# Edits to a helical minibinder against a bacterial transcriptional activator domain

A tryptophan marks one end of a long, largely hydrophobic helical surface on the target, a bacterial transcriptional activator domain-containing protein from Anaerolineae. The surface runs past a phenylalanine to a series of leucines, with acidic residues alongside. The starting design, a 94-residue minibinder, lays two helices against it.

Target sequence: MAEDRYTDWVIEMRREIASDFCDLLTLLADVYAALGQYPQAIDAGETALRKDPLLESVYRRLMRYHYCQGEKGQALRVYRDCLKLFEELFGESPTLATRELHQAIAGDQPVDCLAKE

Starting binder sequence: NKSLKEGKKEFKKLYKYNKFYKDAIEELKAEFEKAIKKLVEKAEEEDDEDVKDEAKAMSKSTKSKIKALIGRVISKRAEKYLSEEEKFEAEEEQ

This is the structural model for those sequences.
Amino acid sequence: MAEDRYTDWVIEMRREIASDFCDLLTLLADVYAALGQYPQAIDAGETALRKDPLLESVYRRLMRYHYCQGEKGQALRVYRDCLKLFEELFGESPTLATRELHQAIAGDQPVDCLAKE
Amino acid sequence: NKSLKEGKKEFKKLYKYNKFYKDAIEELKAEFEKAIKKLVEKAEEEDDEDVKDEAKAMSKSTKSKIKALIGRVISKRAEKYLSEEEKFEAEEEQ
Repeated sequence: MAEDRYTDWVIEMRREIASDFCDLLTLLADVYAALGQYPQAIDAGETALRKDPLLESVYRRLMRYHYCQGEKGQALRVYRDCLKLFEELFGESPTLATRELHQAIAGDQPVDCLAKE
Repeated sequence: NKSLKEGKKEFKKLYKYNKFYKDAIEELKAEFEKAIKKLVEKAEEEDDEDVKDEAKAMSKSTKSKIKALIGRVISKRAEKYLSEEEKFEAEEEQ
């Protein structure tokens, strides 16, 4: 009983800490993107994904950052990384939002570089 | 008391994990302060009230999230848990 309580709340606390840290990194990426400092925004987003590689909204941010700094190839690679991981872990495609962003980039359509979705 | 000793090991790991994140958050806080300051300065130069409002909102949101994260990581929960460990250790001497 006490051992089970220790294990459960320790796991939960670690998860909450990691989640909060990733939220801060994502917010930092948003600030750097608003500054037009895309390399720094990308670094913050990549750091968040190293902590939690399932943050699909961060993949979308990175796709936008690369694309908006003229690196279409890198933006498409970010999408492929997201697709590969979700297929391997869940047998599922990314969400509609991510797929629509990919289609817009692949079709050379303009995107909102500061979108937070 | 093997179960309790195993729980104590996990608690010490969590305390070290919390301290590592505290140090990382302090470094991130400094980076945020610099980036937010630049964003507010850029917004003031553009003389656009919507941009200024967004920058201020971003600054407040950031400060609130940092405060909340520090509260969880260093938190009274972790200190409370350590206090329980200290109490248990005192009981072992009896």

All structures and binding outcomes described here come from a structure prediction model, not from measurement. Each mutant is built on the best design so far, the incumbent, and compared with it. Edits always refer to binder residues.

## A55F/L69I/K80Y

All three edits lie in the binder's second helix, where L69 rests against target D20, F21 and L24, while A55 and K80 have no stable partner. The mutant outperforms the starting design in silico and becomes the incumbent.

The new Y80 lies against target W9 and M13, I69 meets target D20, D23 and L24, and F55 grazes target A34. Aromatic cover for the tryptophan and methionine is a plausible benefit, but the gain cannot be assigned to one edit.

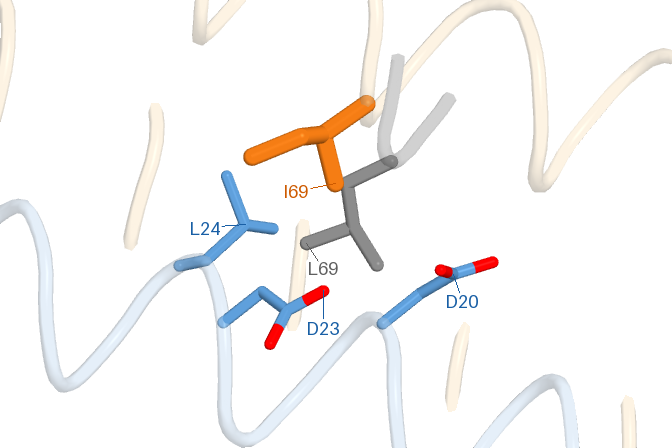
L69I beside target D20, D23 and L24, with the old binder laid onto the new pose (old side chain gray, new orange, target residues blue). Each close-up shows one of several predicted models, with close polar atoms joined by dashes; the text follows the consensus of the predictions, so the two can differ.

## F11V

In the first helix, binder F11 touches target Y6 and W9. Predicted binding is essentially unchanged with valine, and the incumbent stays. V11 only brushes target Y6, which suggests that the lost aromatic packing contributes little.

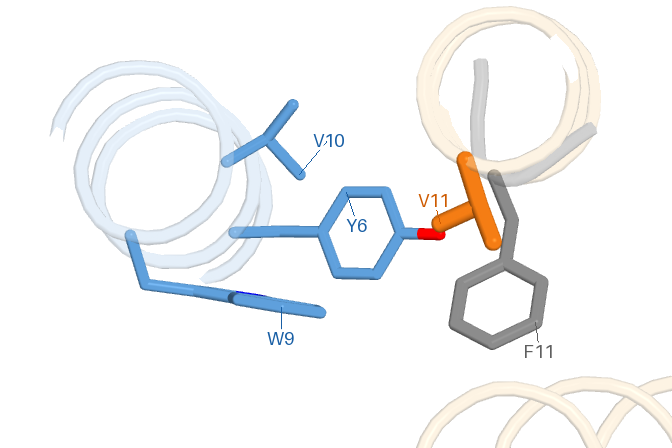
F11V with target Y6, W9 and V10.

## F11L/K76Q/E84A

Binder F11 contacts target Y6 and W9; on the second helix, E84 also touches that tryptophan, and K76 has no lasting contact. The model finds this mutant about as likely to bind as the incumbent, and it is not kept. L11 and A84 both still reach target W9, while Q76 remains free, so the exchanges appear to disturb little.

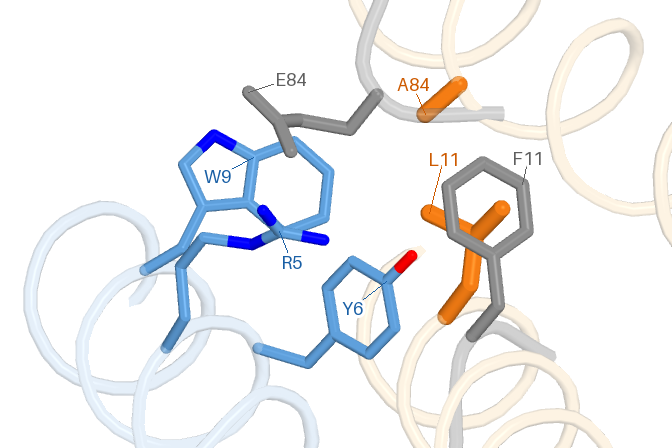
F11L and E84A near target R5, Y6 and W9.

## L4A/E6F/F55V

Near the binder's N-terminus, L4 has no steady partner and E6 grazes target E3; in the second helix, F55 lightly touches target A34. Predicted affinity is lower, and the edits are dropped.

None of the new side chains holds a target contact. The binder shifts, losing the hydrogen bond from its K38 to target Q37. Peripheral residues may help set the pose, though the responsible edit is not isolated.

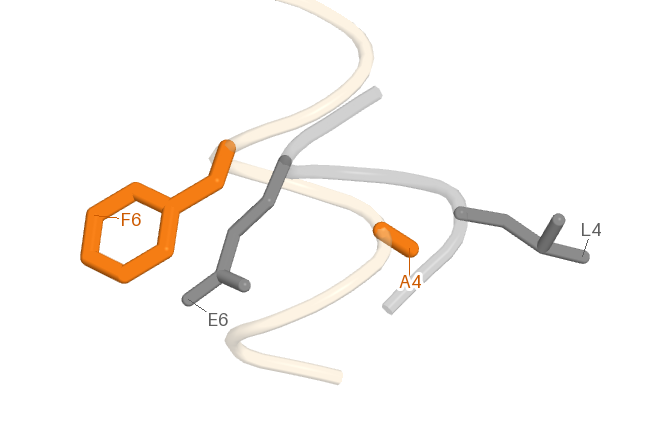
E6F and L4A, with the old binder laid onto the new pose and no target residue near enough to draw.

## Y17A/Y21F/K65I

First-helix Y17 leans on target R14, and Y21 on target I17, A18 and F21; second-helix K65 lies against target L27. The mutant performs on a par with the incumbent in silico and is set aside.

Binder A17 loses contact, binder F21 keeps only target I17, and I65 still meets target L27. Either the lost packing matters little in this background or the edits offset one another.

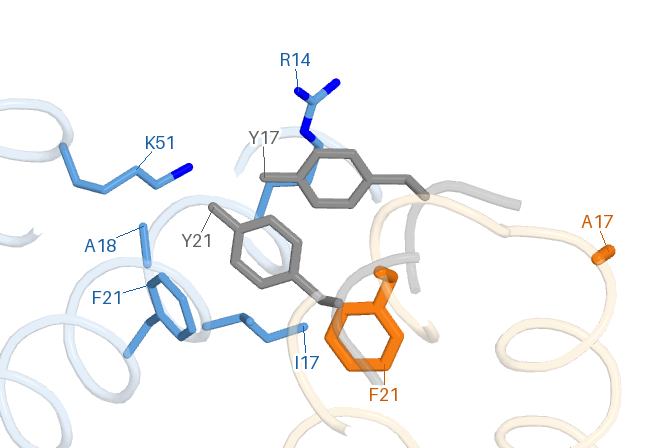
Y21F and Y17A with target R14, I17, A18, F21 and K51.

## L39H

Late in the first helix, binder L39 sits against target V31 and L35. Histidine sharply reduces predicted binding, so leucine stays. The model cannot place the mutant with confidence. A polar ring is probably a poor replacement for leucine against these aliphatic side chains.

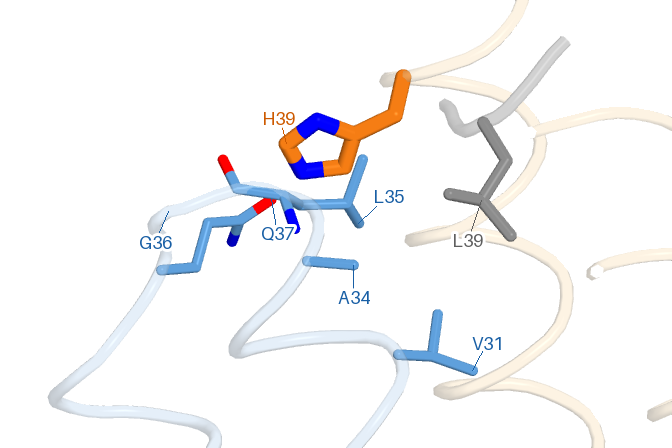
L39H laid onto the earlier design's pose, near target V31, A34 and L35.

## L14I/I69V/Y80D

Binder L14, in the first helix, nestles among target W9, V10, M13 and R14. I69 touches target D20, D23 and L24, and Y80 covers target W9 and M13. Predicted affinity is about the same, and the incumbent is retained.

I14 gives up target W9, V69 target D23, and D80 target M13, but their other contacts persist. Positions 14 and 69 seem to accept similar aliphatic residues, and tyrosine at 80 appears dispensable in this combination.

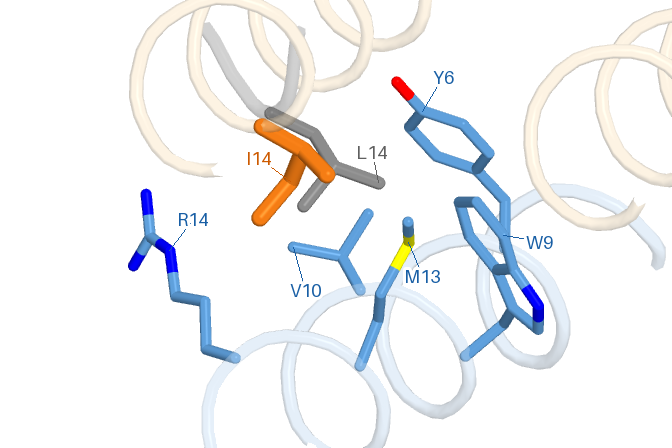
L14I among target Y6, W9, V10, M13 and R14.

## A24W

Binder A24, midway along the first helix, touches target F21. Tryptophan leaves predicted binding roughly unchanged and is not adopted. W24 meets the same phenylalanine, while binder L28 loses target L25, so the added bulk apparently brings no net benefit.

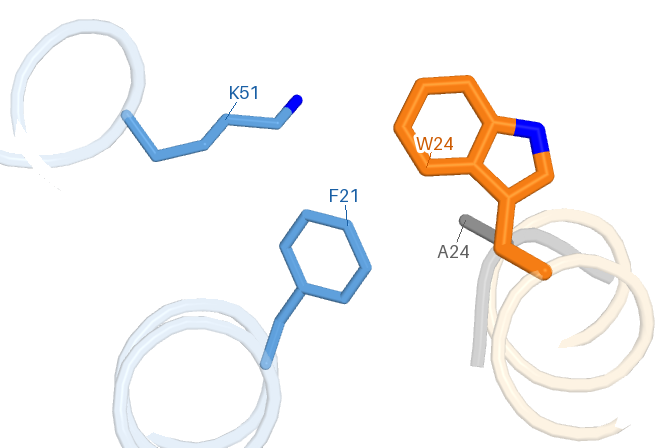
A24W with target F21 and K51.

## F32N

In the first helix, binder F32 lies against target L24, L27 and L28. The modelled interface improves with asparagine, and this mutant becomes the incumbent.

N32 hydrogen-bonds to the target backbone at L24 and L28 and still touches the latter. Elsewhere, binder K42 gains a hydrogen bond to the backbone of target A34, and binder A35 and I66 reach target V31 and L24, respectively. Even a leucine-rich surface has polar backbone groups, and a compact amide may use them while letting the helices settle more favorably.

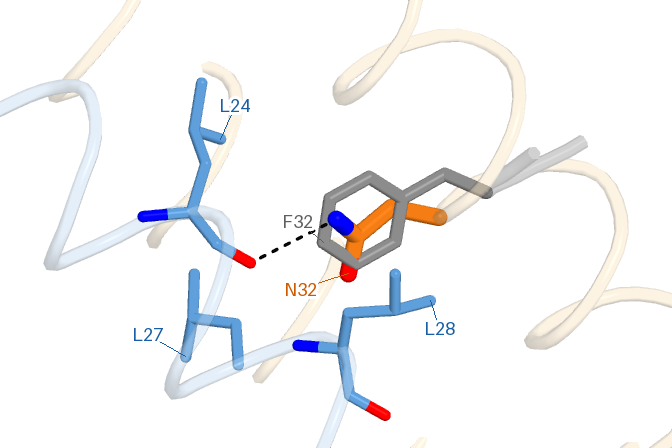
F32N beside target L24, L27 and L28.

## F11W/Y21E/I69H

In the incumbent, F11 makes a backbone hydrogen bond to target Y6. Y21 touches target I17 and F21 and hydrogen-bonds to target K51, while I69 contacts target D20, D23 and L24. The mutant is far less likely to bind, by the model, and is discarded.

W11 has no stable contact, and E21 retains only target I17. H69 hydrogen-bonds to target D20 and touches target I17 but leaves target L24. Lost hydrophobic cover at the center of the site is a likely cause, although the edits cannot be separated.

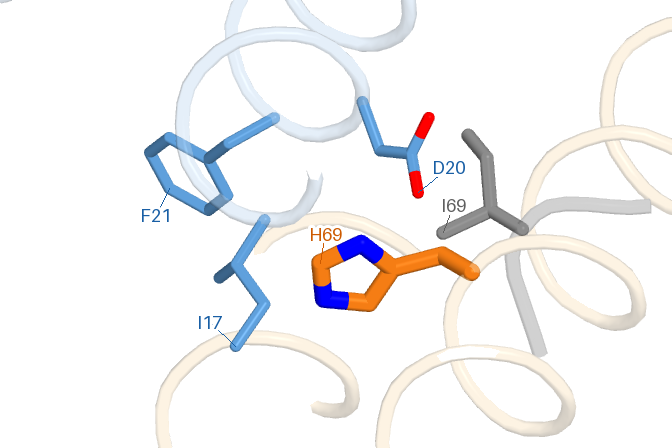
I69H with target I17, D20 and F21, the old binder laid onto the new pose.

## L14H/L28F/I66Y

Binder L14 contacts target W9, V10, M13 and R14. Farther along that helix, L28 meets target F21, L24 and L25, and second-helix I66 also touches target L24. The modelled interface deteriorates greatly, leaving the incumbent in place.

H14 keeps only target V10, and F28 loses target L24, which Y66 still reaches. Polarity at 14 and crowding by the larger rings could both contribute.

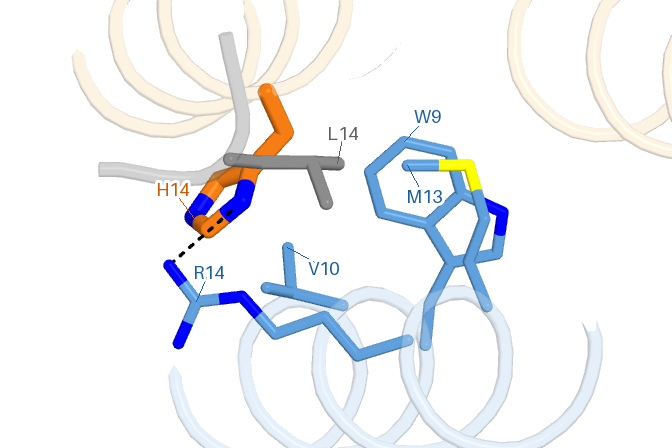
L14H among target W9, V10, M13 and R14.

## E6K

Early in the first helix, binder E6 sits near the like charge of target E3. Predicted affinity is much lower with lysine, and the edit is rejected. No reliable pose emerges. Reversing the charge might be expected to relieve repulsion, so the contacts do not explain this result.

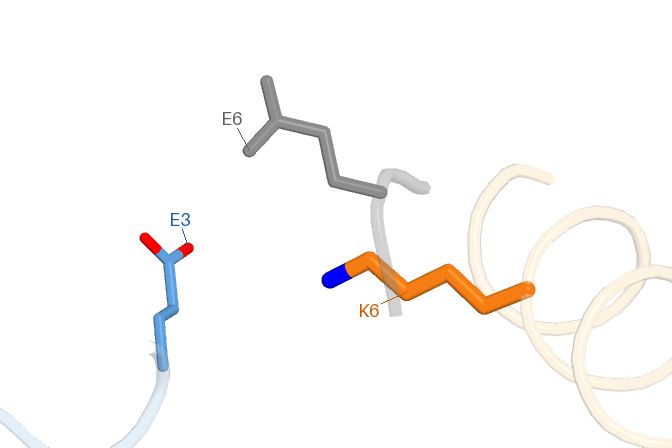
E6K laid onto the earlier design's pose, beside target E3.

## E6Y/L39W/Y80L

Binder E6 lies close to target E3, L39 fits against target V31, A34 and L35, and Y80 touches target W9. This mutant underperforms by a wide margin in silico and is not carried forward.

Its placement is too uncertain to assign contacts. Tryptophan may be too large for position 39, consistent with the poor tolerance of histidine there, but the other edits could also be responsible.

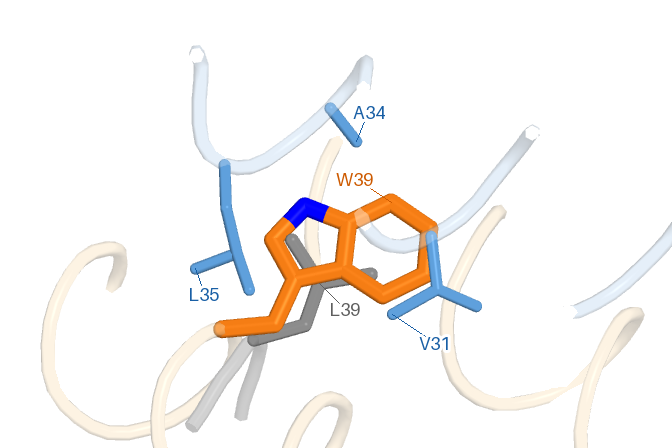
L39W with target V31, A34 and L35.

## K42E

Toward the end of the first helix, binder K42 hydrogen-bonds to the backbone of target A34. Predicted binding is strongly reduced by glutamate, and lysine is kept.

E42 finds no steady partner, the pose moves, and binder K76 loses its contacts with target E16 and D20. Lysine can donate a hydrogen bond to carbonyls exposed at the end of a target helix, whereas glutamate cannot and is probably repelled.

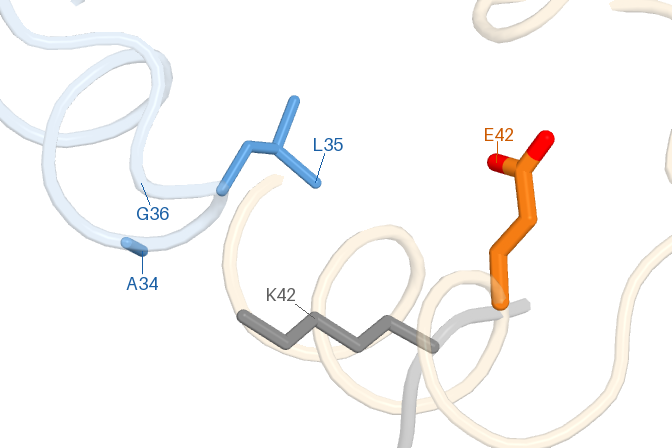
K42E near target A34, L35 and G36.

## Y21F

Binder Y21 rests on target I17, F21 and K51 and hydrogen-bonds to that lysine. By the model, removing its hydroxyl makes the design much less likely to bind, so the incumbent stands.

The mutant has no dependable pose. The same edit was tolerated within Y17A/Y21F/K65I, before F32N, when the tyrosine had no bond to target K51. The hydroxyl may therefore matter only once that bond forms, although the accompanying edits cloud the comparison.

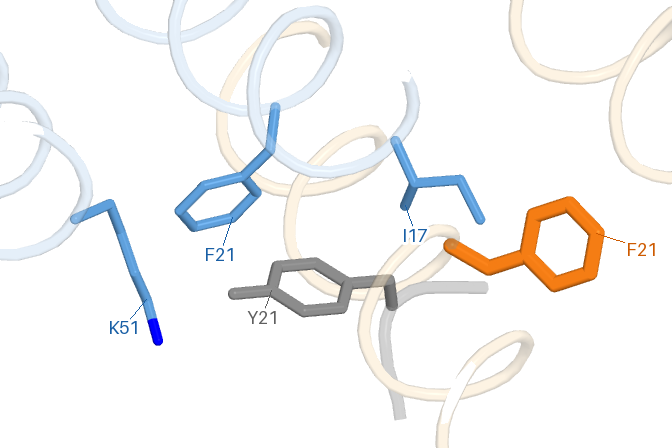
Y21F laid onto the earlier design's pose, with target I17, F21 and K51.

## L14N

Binder L14 occupies the patch formed by target W9, V10, M13 and R14. Asparagine gives far lower predicted affinity and is not retained. The model settles on no trustworthy arrangement of the chains. Together with the mutants carrying isoleucine and histidine here, this suggests that the patch needs a hydrophobic partner.

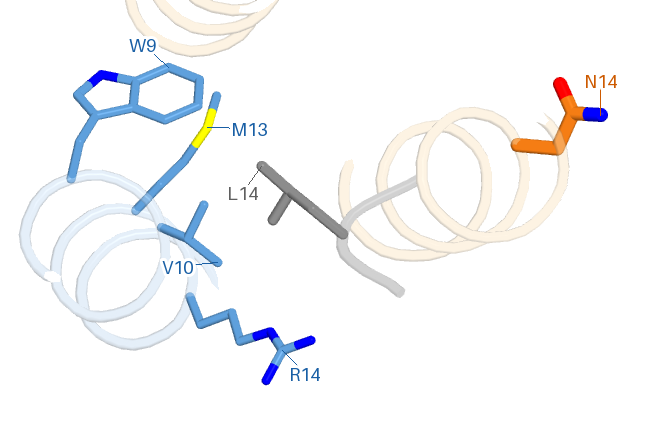
L14N laid onto the earlier design's pose, among target W9, V10, M13 and R14.

## N32H

Binder N32 hydrogen-bonds to the backbone of target L24 and L28. The histidine mutant underperforms in silico, and asparagine remains.

H32 keeps the bond to target L24 and touches target L27 and L28, but loses the bond to the latter. Like the original phenylalanine, the ring seems unable to match the amide's fit to the backbone.

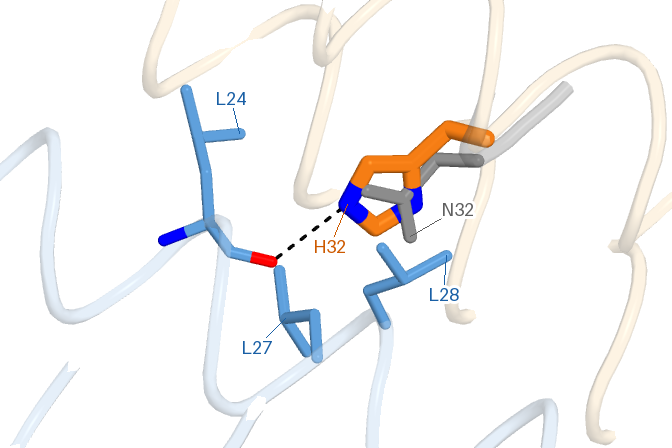
N32H beside target L24, L27 and L28.

## E54R

In the second helix, binder E54 makes only glancing contact with L114, in a loop near the target's C-terminus. Predicted binding is improved with arginine, and the mutant becomes the incumbent.

R54 forms a salt bridge with target D112 and lies along target L114. Binder F55 now packs against target A34 and L114, and binder K42 adds a hydrogen bond to the backbone of target L35, although binder M58 loses some contacts. The long, positive side chain probably helps by pairing with the aspartate while covering the leucine.

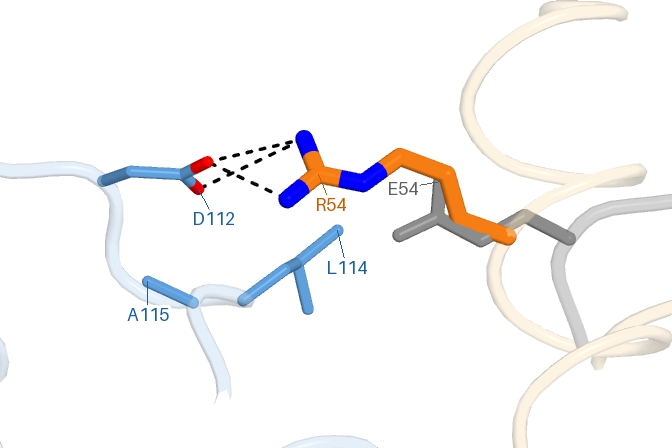
E54R with target D112, L114 and A115.

## The combined edits: F32N/E54R/A55F/L69I/K80Y

The best design overall carries these five edits. It far outperforms the starting design in silico, and its interface is predicted with confidence.

Final binder sequence: NKSLKEGKKEFKKLYKYNKFYKDAIEELKAENEKAIKKLVEKAEEEDDEDVKDRFKAMSKSTKSKIKAIIGRVISKRAEYYLSEEEKFEAEEEQ

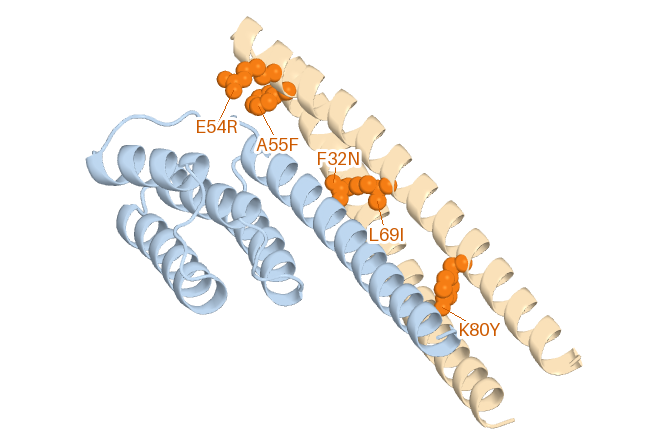
The whole final complex, with the target pale blue, the binder pale orange and side chains that differ from the start as orange spheres.

## What this target wants from a binder

The predictions favor hydrophobic cover along the site: an aliphatic residue at binder position 14 against target V10 and M13, and leucine at 39 against target V31, A34 and L35. Between them, binder L28 and an aliphatic residue at 69 cover target L24, though neither position is tested alone.

They also favor specific polar partners: tyrosine at 21 for target K51, asparagine at 32 and lysine at 42 for the target backbone, and arginine at 54 for target D112. Binder R72 and K76 meet the acidic flank of target E16, D20 and D23, but their individual value is untested. Positions 11, 24 and 80 appear more permissive, at least before F32N.

The predictions argue against polar residues at 14, rings at 32 or 39, glutamate at 42, and removing the hydroxyl at 21 once it has a partner. They also disfavor lysine at 6, despite its apparent charge match with the target.